The target was a bacterial carrier domain-containing protein.

Target sequence: MTDDDARRAILASIGAVAPDAEIGQLADDDDLLDTLDLDSMDVLNIVTDLHRRTGVDIPERDYGKLDTLGTFIAHVVSLAP

Starting antibody Fv, with heavy (H:) and light (L:) chains each numbered sequentially and target residues left unprefixed: VH: QVQLVQSGAEVKKPGSSVKVSCKASGGIPNGLDISWVRQAPGQGLEWMGWIINLAGRTNYAQKFQGRVIITADESSNTAYMELNSLKSEDTAVYYCAKRRHRDPNGRDAESRRRIFIWGQGTMVTVSS VL: DIVLTQTPLSLPVSLGDQASISCRSSQSTLDGKRRIYPHWYLQKPGQSPKLLIYKTSNRFSGVPDRFSGSGSGTDFTLKISRVEAEDLGVYFCSQGYMKVYVTFGAGTKLELK

None of these binders was made or assayed; all structures and binding effects are computed predictions.

## Mutant 1

The H:I52F, L:Y37K, L:V100K mutant was set against the starting design, and its predicted binding was far superior. In CDR-H2, H:I52 had rested against D39 and S40; the larger phenylalanine kept both and also reached L33 and V43. Nearby H:L54 traded E60 for V43 and Y63. Position L:37 made no lasting contact with either side chain, and L:100 still only grazed D34. Better hydrophobic packing was the likeliest explanation, although the lysines may also have suited this acidic target. All three mutations entered the baseline.

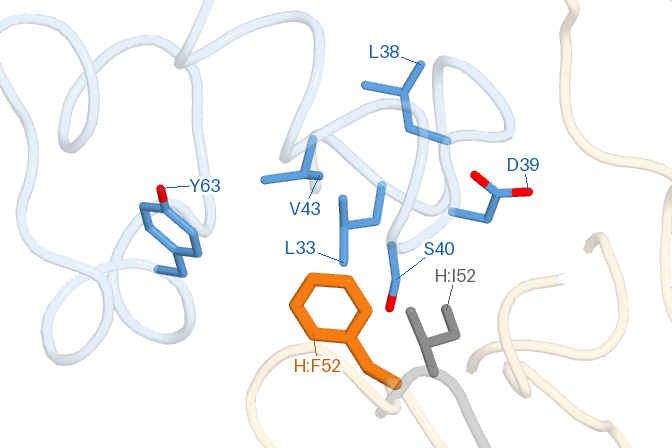
H:I52F beside L33, D39, S40 and V43, with the old side chain gray, the new one orange and target residues blue. Each close-up shows one of several predicted models, with close polar atoms joined by dashes; the description keeps to bonds found in a majority of the models.

## Mutant 2

In the prediction, the L:R34N, L:Y97K mutant behaved as a weaker binder than the baseline. L:R34, in CDR-L1, had formed a salt bridge with D34, whereas the neutral asparagine merely brushed E22 and T35. In CDR-L3, L:K97 hydrogen-bonded to the backbone of D34 and T35, which the tyrosine had only skimmed. These bonds apparently did not repay the lost charge pair, and neither mutation was kept.

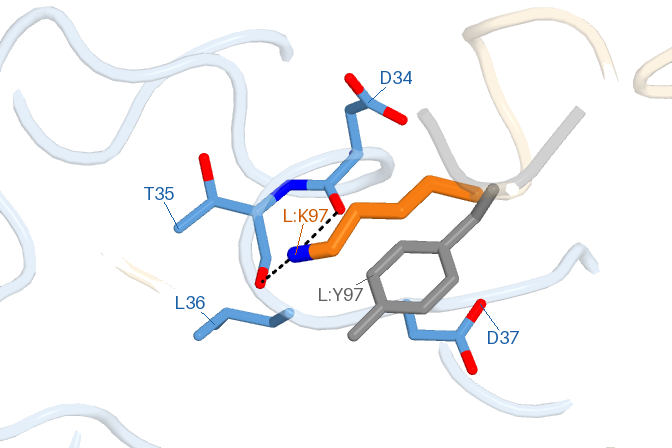
L:Y97K near D34, T35 and D37.

## Mutant 3

With H:F52L, L:R34D and L:K100H, the modelled association seemed to deteriorate. Leucine made only glancing contact where the phenyl ring had fitted closely, and H:L54 lost V43. Aspartate at L:34 gave up the salt bridge to D34, while L:H100 stayed as peripheral as the lysine. Either the looser packing or the charge reversal could have explained the decline. The baseline stood.

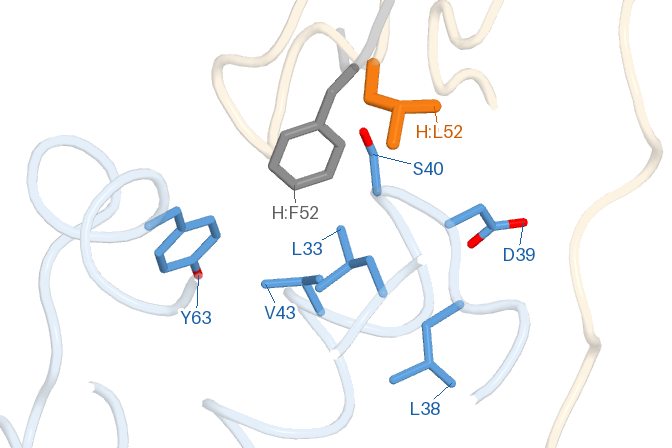
H:F52L among L33, L38, S40 and V43.

## Mutant 4

The H:R99L, L:R34N mutant was expected to bind much less tightly than the baseline. H:R99, in CDR-H3, had paired with D37 in a target loop, but leucine had no charge to offer and lost contact. H:R114 also lost its salt bridge to D37, and L:N34 again failed to hold D34. Because L:R34N had accompanied a smaller decline in mutant 2, the disruption around D37 probably added to the cost. The mutant was discarded.

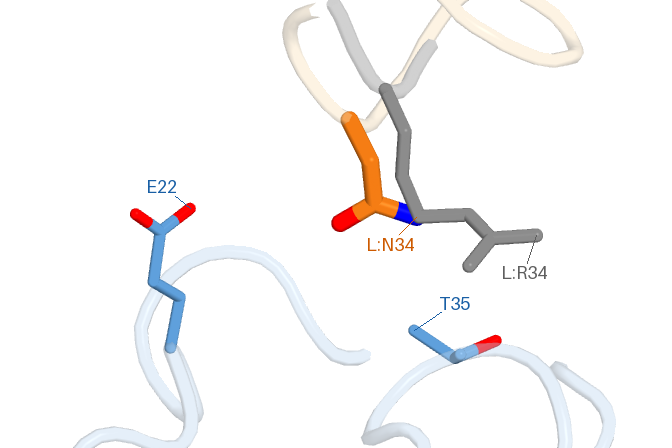
L:R34N near E22 and T35, with the old binder overlaid on the new pose.

## Mutant 5

After H:G31S, H:R114A and L:K99Q, the binder showed a predicted loss in affinity. H:S31 sat more closely against M41 than glycine had, and L:Q99 turned a faint contact with D34 into packing and a backbone hydrogen bond. Alanine, however, removed the salt bridge and hydrogen bond between H:R114 and D37, and both H:F52 and H:L54 slipped off V43. These losses presumably outweighed the gains, and the baseline was retained.

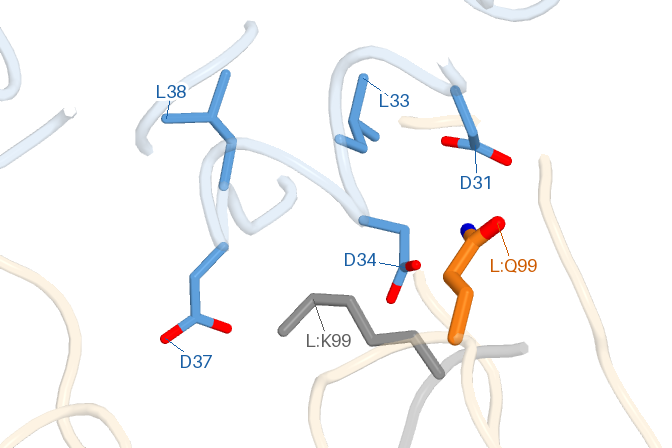
L:K99Q near D31, D34 and D37.

## Mutant 6

The H:F52L, L:G96P mutant was compared with the baseline, and its computed binding was inferior. Leucine again made only slight contact with L33 and S40, and H:L54 lost V43 and Y63. Neither glycine nor proline at L:96 engaged the target. The contacts therefore pointed to the missing phenyl ring, although proline could have altered the shape of CDR-L3. Neither mutation was adopted.

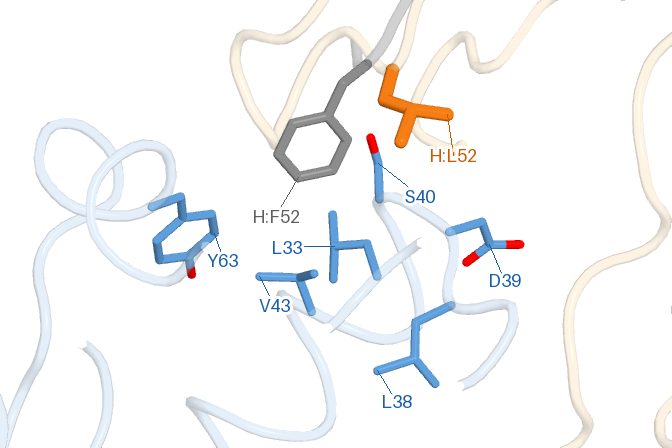
H:F52L alongside L33, S40, V43 and Y63.

## Mutant 7

The H:H101N, L:R34S mutant behaved in the model as a compromised binder. In CDR-H3, asparagine lay against M41 just as histidine had. The short, uncharged L:S34 lost the arginine's salt bridge to D34 and found no substitute. With no other contact changing, this was the clearest suggestion that L:34 benefited from a long, basic side chain. The baseline was unchanged.

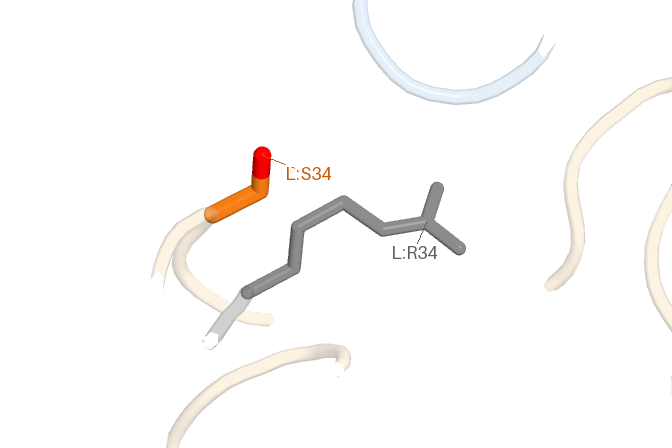
L:R34S, with the old binder overlaid on the new pose and no target residue near enough to draw.

## Mutant 8

With L:L30R and L:K37Q, both in CDR-L1, the predicted association seemed to improve. L:L30 had made no sustained contact, but the longer, positively charged arginine formed a salt bridge with D34. L:Q37 lightly touched E22, which the lysine had not engaged. Elsewhere, H:A55 met Y63, H:R57 switched its salt bridge from D67 to D31, and L:D31 came close to the similarly charged D30. The new pairing with D34 plausibly drove the gain, though it was not tested alone. This mutant became the baseline.

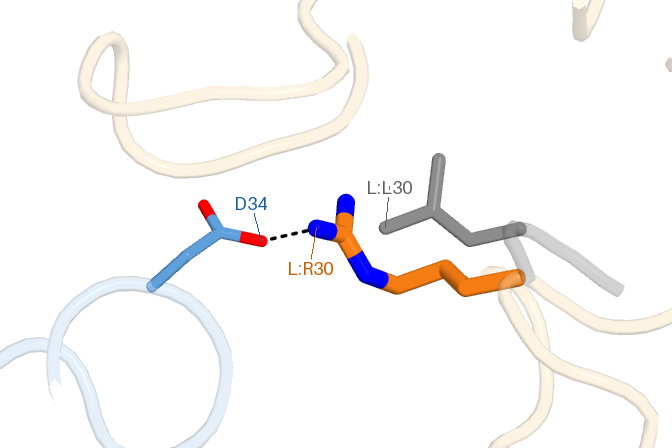
L:L30R beside D34, with the old binder overlaid on the new pose.

## Mutant 9

The H:D33I, H:H101Y, L:R30Y mutant was expected to bind far less tightly than the new baseline. It could not be placed reliably on the target, so its contacts were unknown. In CDR-H1, H:D33 had hydrogen-bonded to the side chain and backbone of S40, which isoleucine's side chain could not do. Tyrosine at L:30 removed the charge that had paired with D34, while H:H101 had only grazed D39 and M41. Either lost polar interaction may have mattered, and the mutant was dropped.

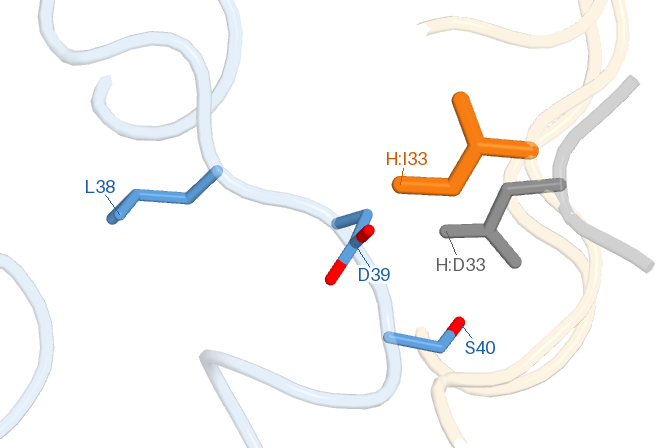
H:D33I near L38, D39 and S40, with the mutant overlaid on the earlier design's pose.

## Mutant 10

After H:N30I and L:R34D, the binder showed a large drop in predicted affinity. H:I30 settled against L44, which the asparagine had only brushed. In this baseline, L:R34 hydrogen-bonded to the backbone of E22 and leaned on T35; aspartate lost both contacts and put a negative charge near E22. H:W50 also lost L33. Repulsion from E22 was a reasonable suspect, and neither mutation was kept.

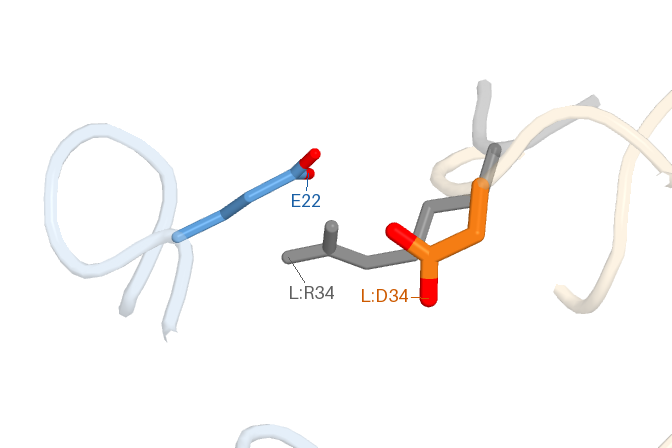
L:R34D beside E22, with the old binder overlaid on the new pose.

## Mutant 11

The H:L54P, H:R57G, L:Y101T mutant was set against the baseline, and its predicted binding was far inferior. H:L54 had made a backbone hydrogen bond to S40 and nestled against V43, L44 and Y63. Proline, which lacks a backbone NH, only skimmed S40 and E60. Glycine at H:57 removed the salt bridge to D31, L:T101 lost the tyrosine's slight contact with D34, and the binder shifted on the target. The damage probably centered on CDR-H2. The baseline stood.

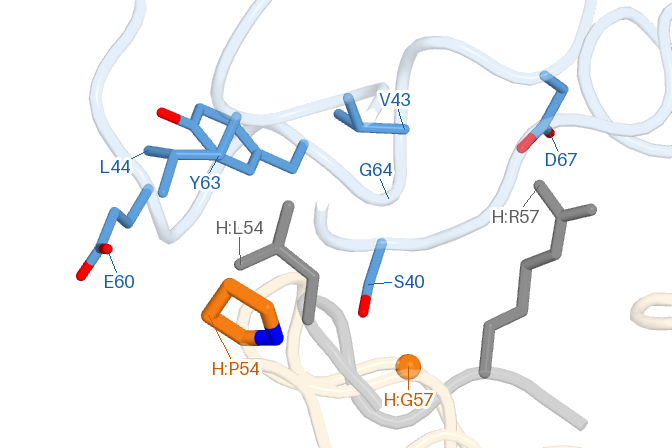
H:L54P and H:R57G near S40, V43, L44, E60 and Y63.

## Mutant 12

In the model, the H:P29L, H:L54Q, L:Y101F mutant behaved as a severely compromised binder. H:Q54 still touched S40 and Y63 and hydrogen-bonded to E60, but it gave up V43, L44 and the backbone bond to S40. H:L29 and L:F101 lost their predecessors' marginal contacts with M41 and D34, respectively. A polar amide seemed a poor replacement for leucine on this hydrophobic surface, although removing the proline could also have loosened CDR-H1. The mutant was set aside.

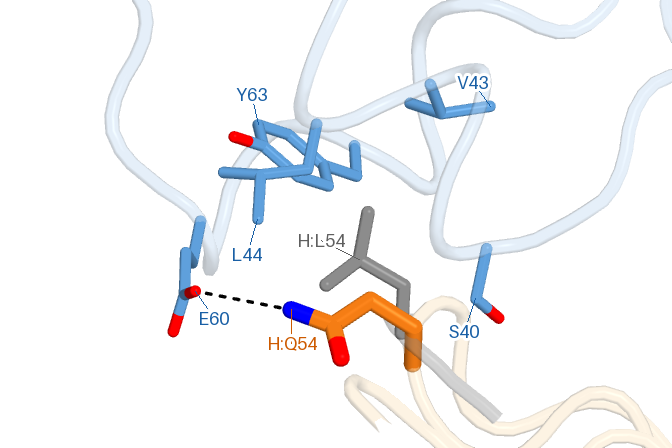
H:L54Q among S40, V43, L44, E60 and Y63.

## Mutant 13

With H:P29A, H:F52W and L:Y101W, the computed association seemed to deteriorate sharply. Tryptophan at H:52 kept only L33, losing D39, S40 and V43, and its neighbors H:W50 and H:L54 also lost hydrophobic contacts. The new residues at H:29 and L:101 no longer brushed the target. The indole was perhaps too bulky for a site that isoleucine and leucine had filled less fully than phenylalanine. None of the mutations was retained.

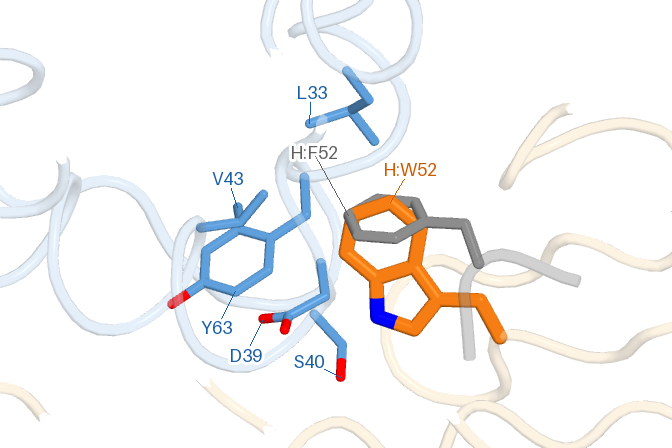
H:F52W near L33, D39, S40 and V43.

## Mutant 14

The H:N30K, H:R57G, L:Y97Q mutant was predicted to bind much less tightly than the baseline. H:K30 replaced the asparagine's light contacts with a salt bridge to E60, but H:G57 forfeited the one to D31. L:Q97 lay against D34, whereas the tyrosine had covered D37. H:W50 lost L33 and H:F52 lost V43, suggesting that a new charge pair could not compensate for a loosened CDR-H2. The baseline was kept.

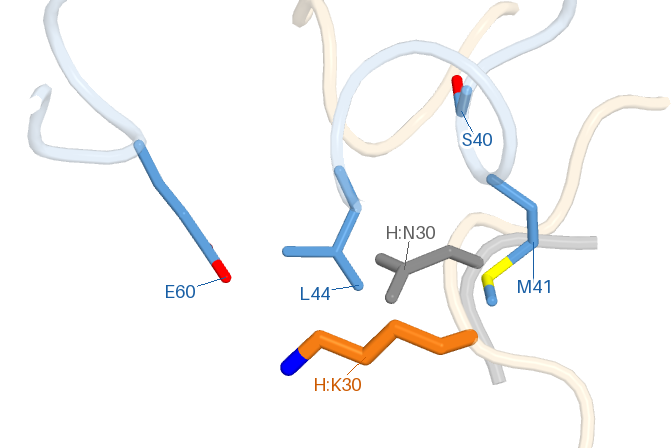
H:N30K near S40, M41, L44 and E60.

## Mutant 15

After H:D33R and L:Y101Q, the binder showed a steep predicted loss in affinity. Arginine might have seemed a better neighbor for D39 than aspartate, yet no dependable binding geometry emerged. L:Y101 had only grazed D34, whereas H:D33 had hydrogen-bonded to S40. Together with mutant 9, this suggested that a small hydrogen-bond acceptor at H:33 mattered more than relieving repulsion, though neither mutant isolated that position. Both mutations were dropped.

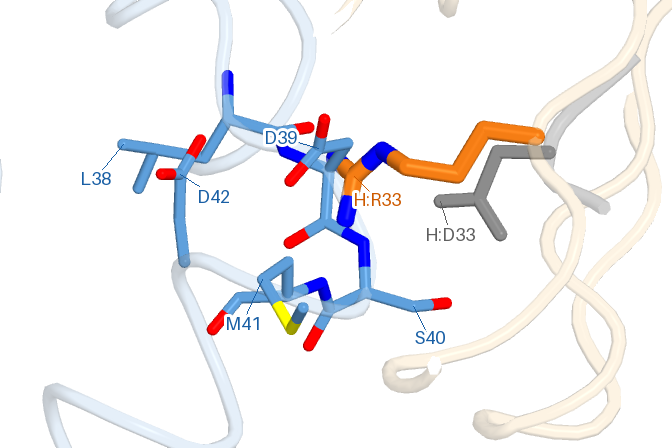
H:D33R near D39, S40 and D42, with the mutant overlaid on the earlier design's pose.

## Mutant 16

The H:F52L, L:D31L mutant was compared with the baseline, and its modelled binding was far inferior. L:L31 removed the like-charge approach to D30 but only brushed D34. H:L52 again made loose contacts in place of the ring's close ones, while H:W50 lost L33 and H:L54 lost V43. New backbone hydrogen bonds from H:A55 to S40 and G64 apparently did not offset the poorer packing. The baseline stood.

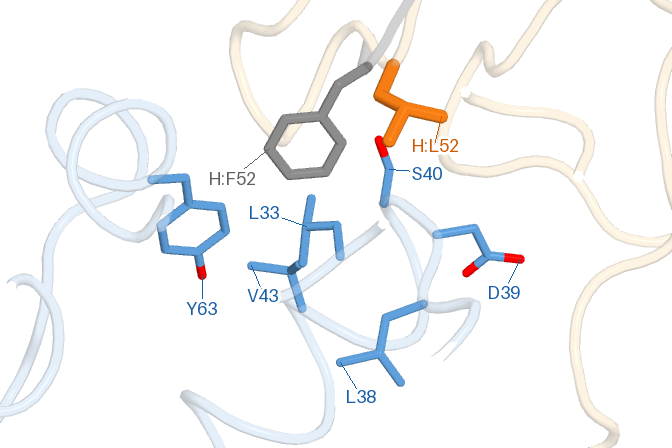
H:F52L among L33, D39, S40 and V43.

## What the predictions favored

Mutant 8 was the best design overall, differing from the start by H:I52F, L:L30R, L:Y37Q and L:V100K. Its interface was modelled with confidence, and its predicted binding was far stronger than that of the starting design.

Final sequence: VH: QVQLVQSGAEVKKPGSSVKVSCKASGGIPNGLDISWVRQAPGQGLEWMGWIFNLAGRTNYAQKFQGRVIITADESSNTAYMELNSLKSEDTAVYYCAKRRHRDPNGRDAESRRRIFIWGQGTMVTVSS VL: DIVLTQTPLSLPVSLGDQASISCRSSQSTRDGKRRIQPHWYLQKPGQSPKLLIYKTSNRFSGVPDRFSGSGSGTDFTLKISRVEAEDLGVYFCSQGYMKKYVTFGAGTKLELK

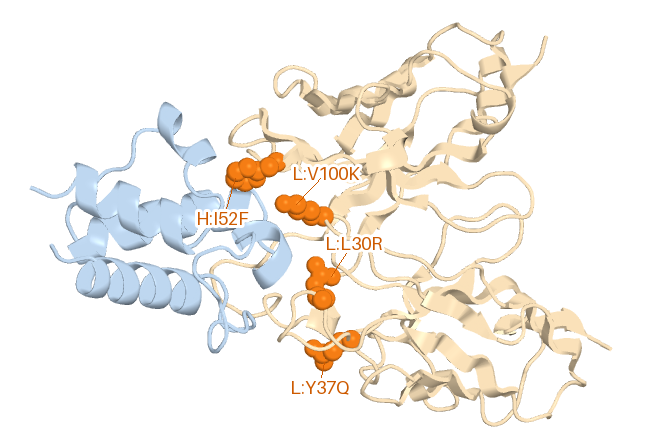
The final complex, with the target pale blue, the binder pale orange and side chains that differ from the start as orange spheres.

Because every mutant combined mutations, the role of any single position remained an inference. The predictions favored hydrophobic packing by CDR-H2 on the helical residues L33, V43, L44 and Y63, with phenylalanine at H:52 and leucine at H:54, supported by H:W50 and H:A55. S40 was held by hydrogen bonds from aspartate at H:33 and the backbone of H:N53 and H:L54.

The surrounding acidic residues called for long, basic side chains. H:R99, H:R114 and L:K99 paired with D37, H:R102 with D20 and D42, H:R57 and L:K100 with D31, and L:R30 with D34, while L:R34 reached the backbone of E22.

The predictions disfavored leucine or tryptophan at H:52, proline or glutamine at H:54, and replacing H:D33, even with an opposite charge. They also argued against removing the interface arginines or placing an acid at L:34. New contacts elsewhere did not rescue predicted binding when this packing or these charge pairs were lost.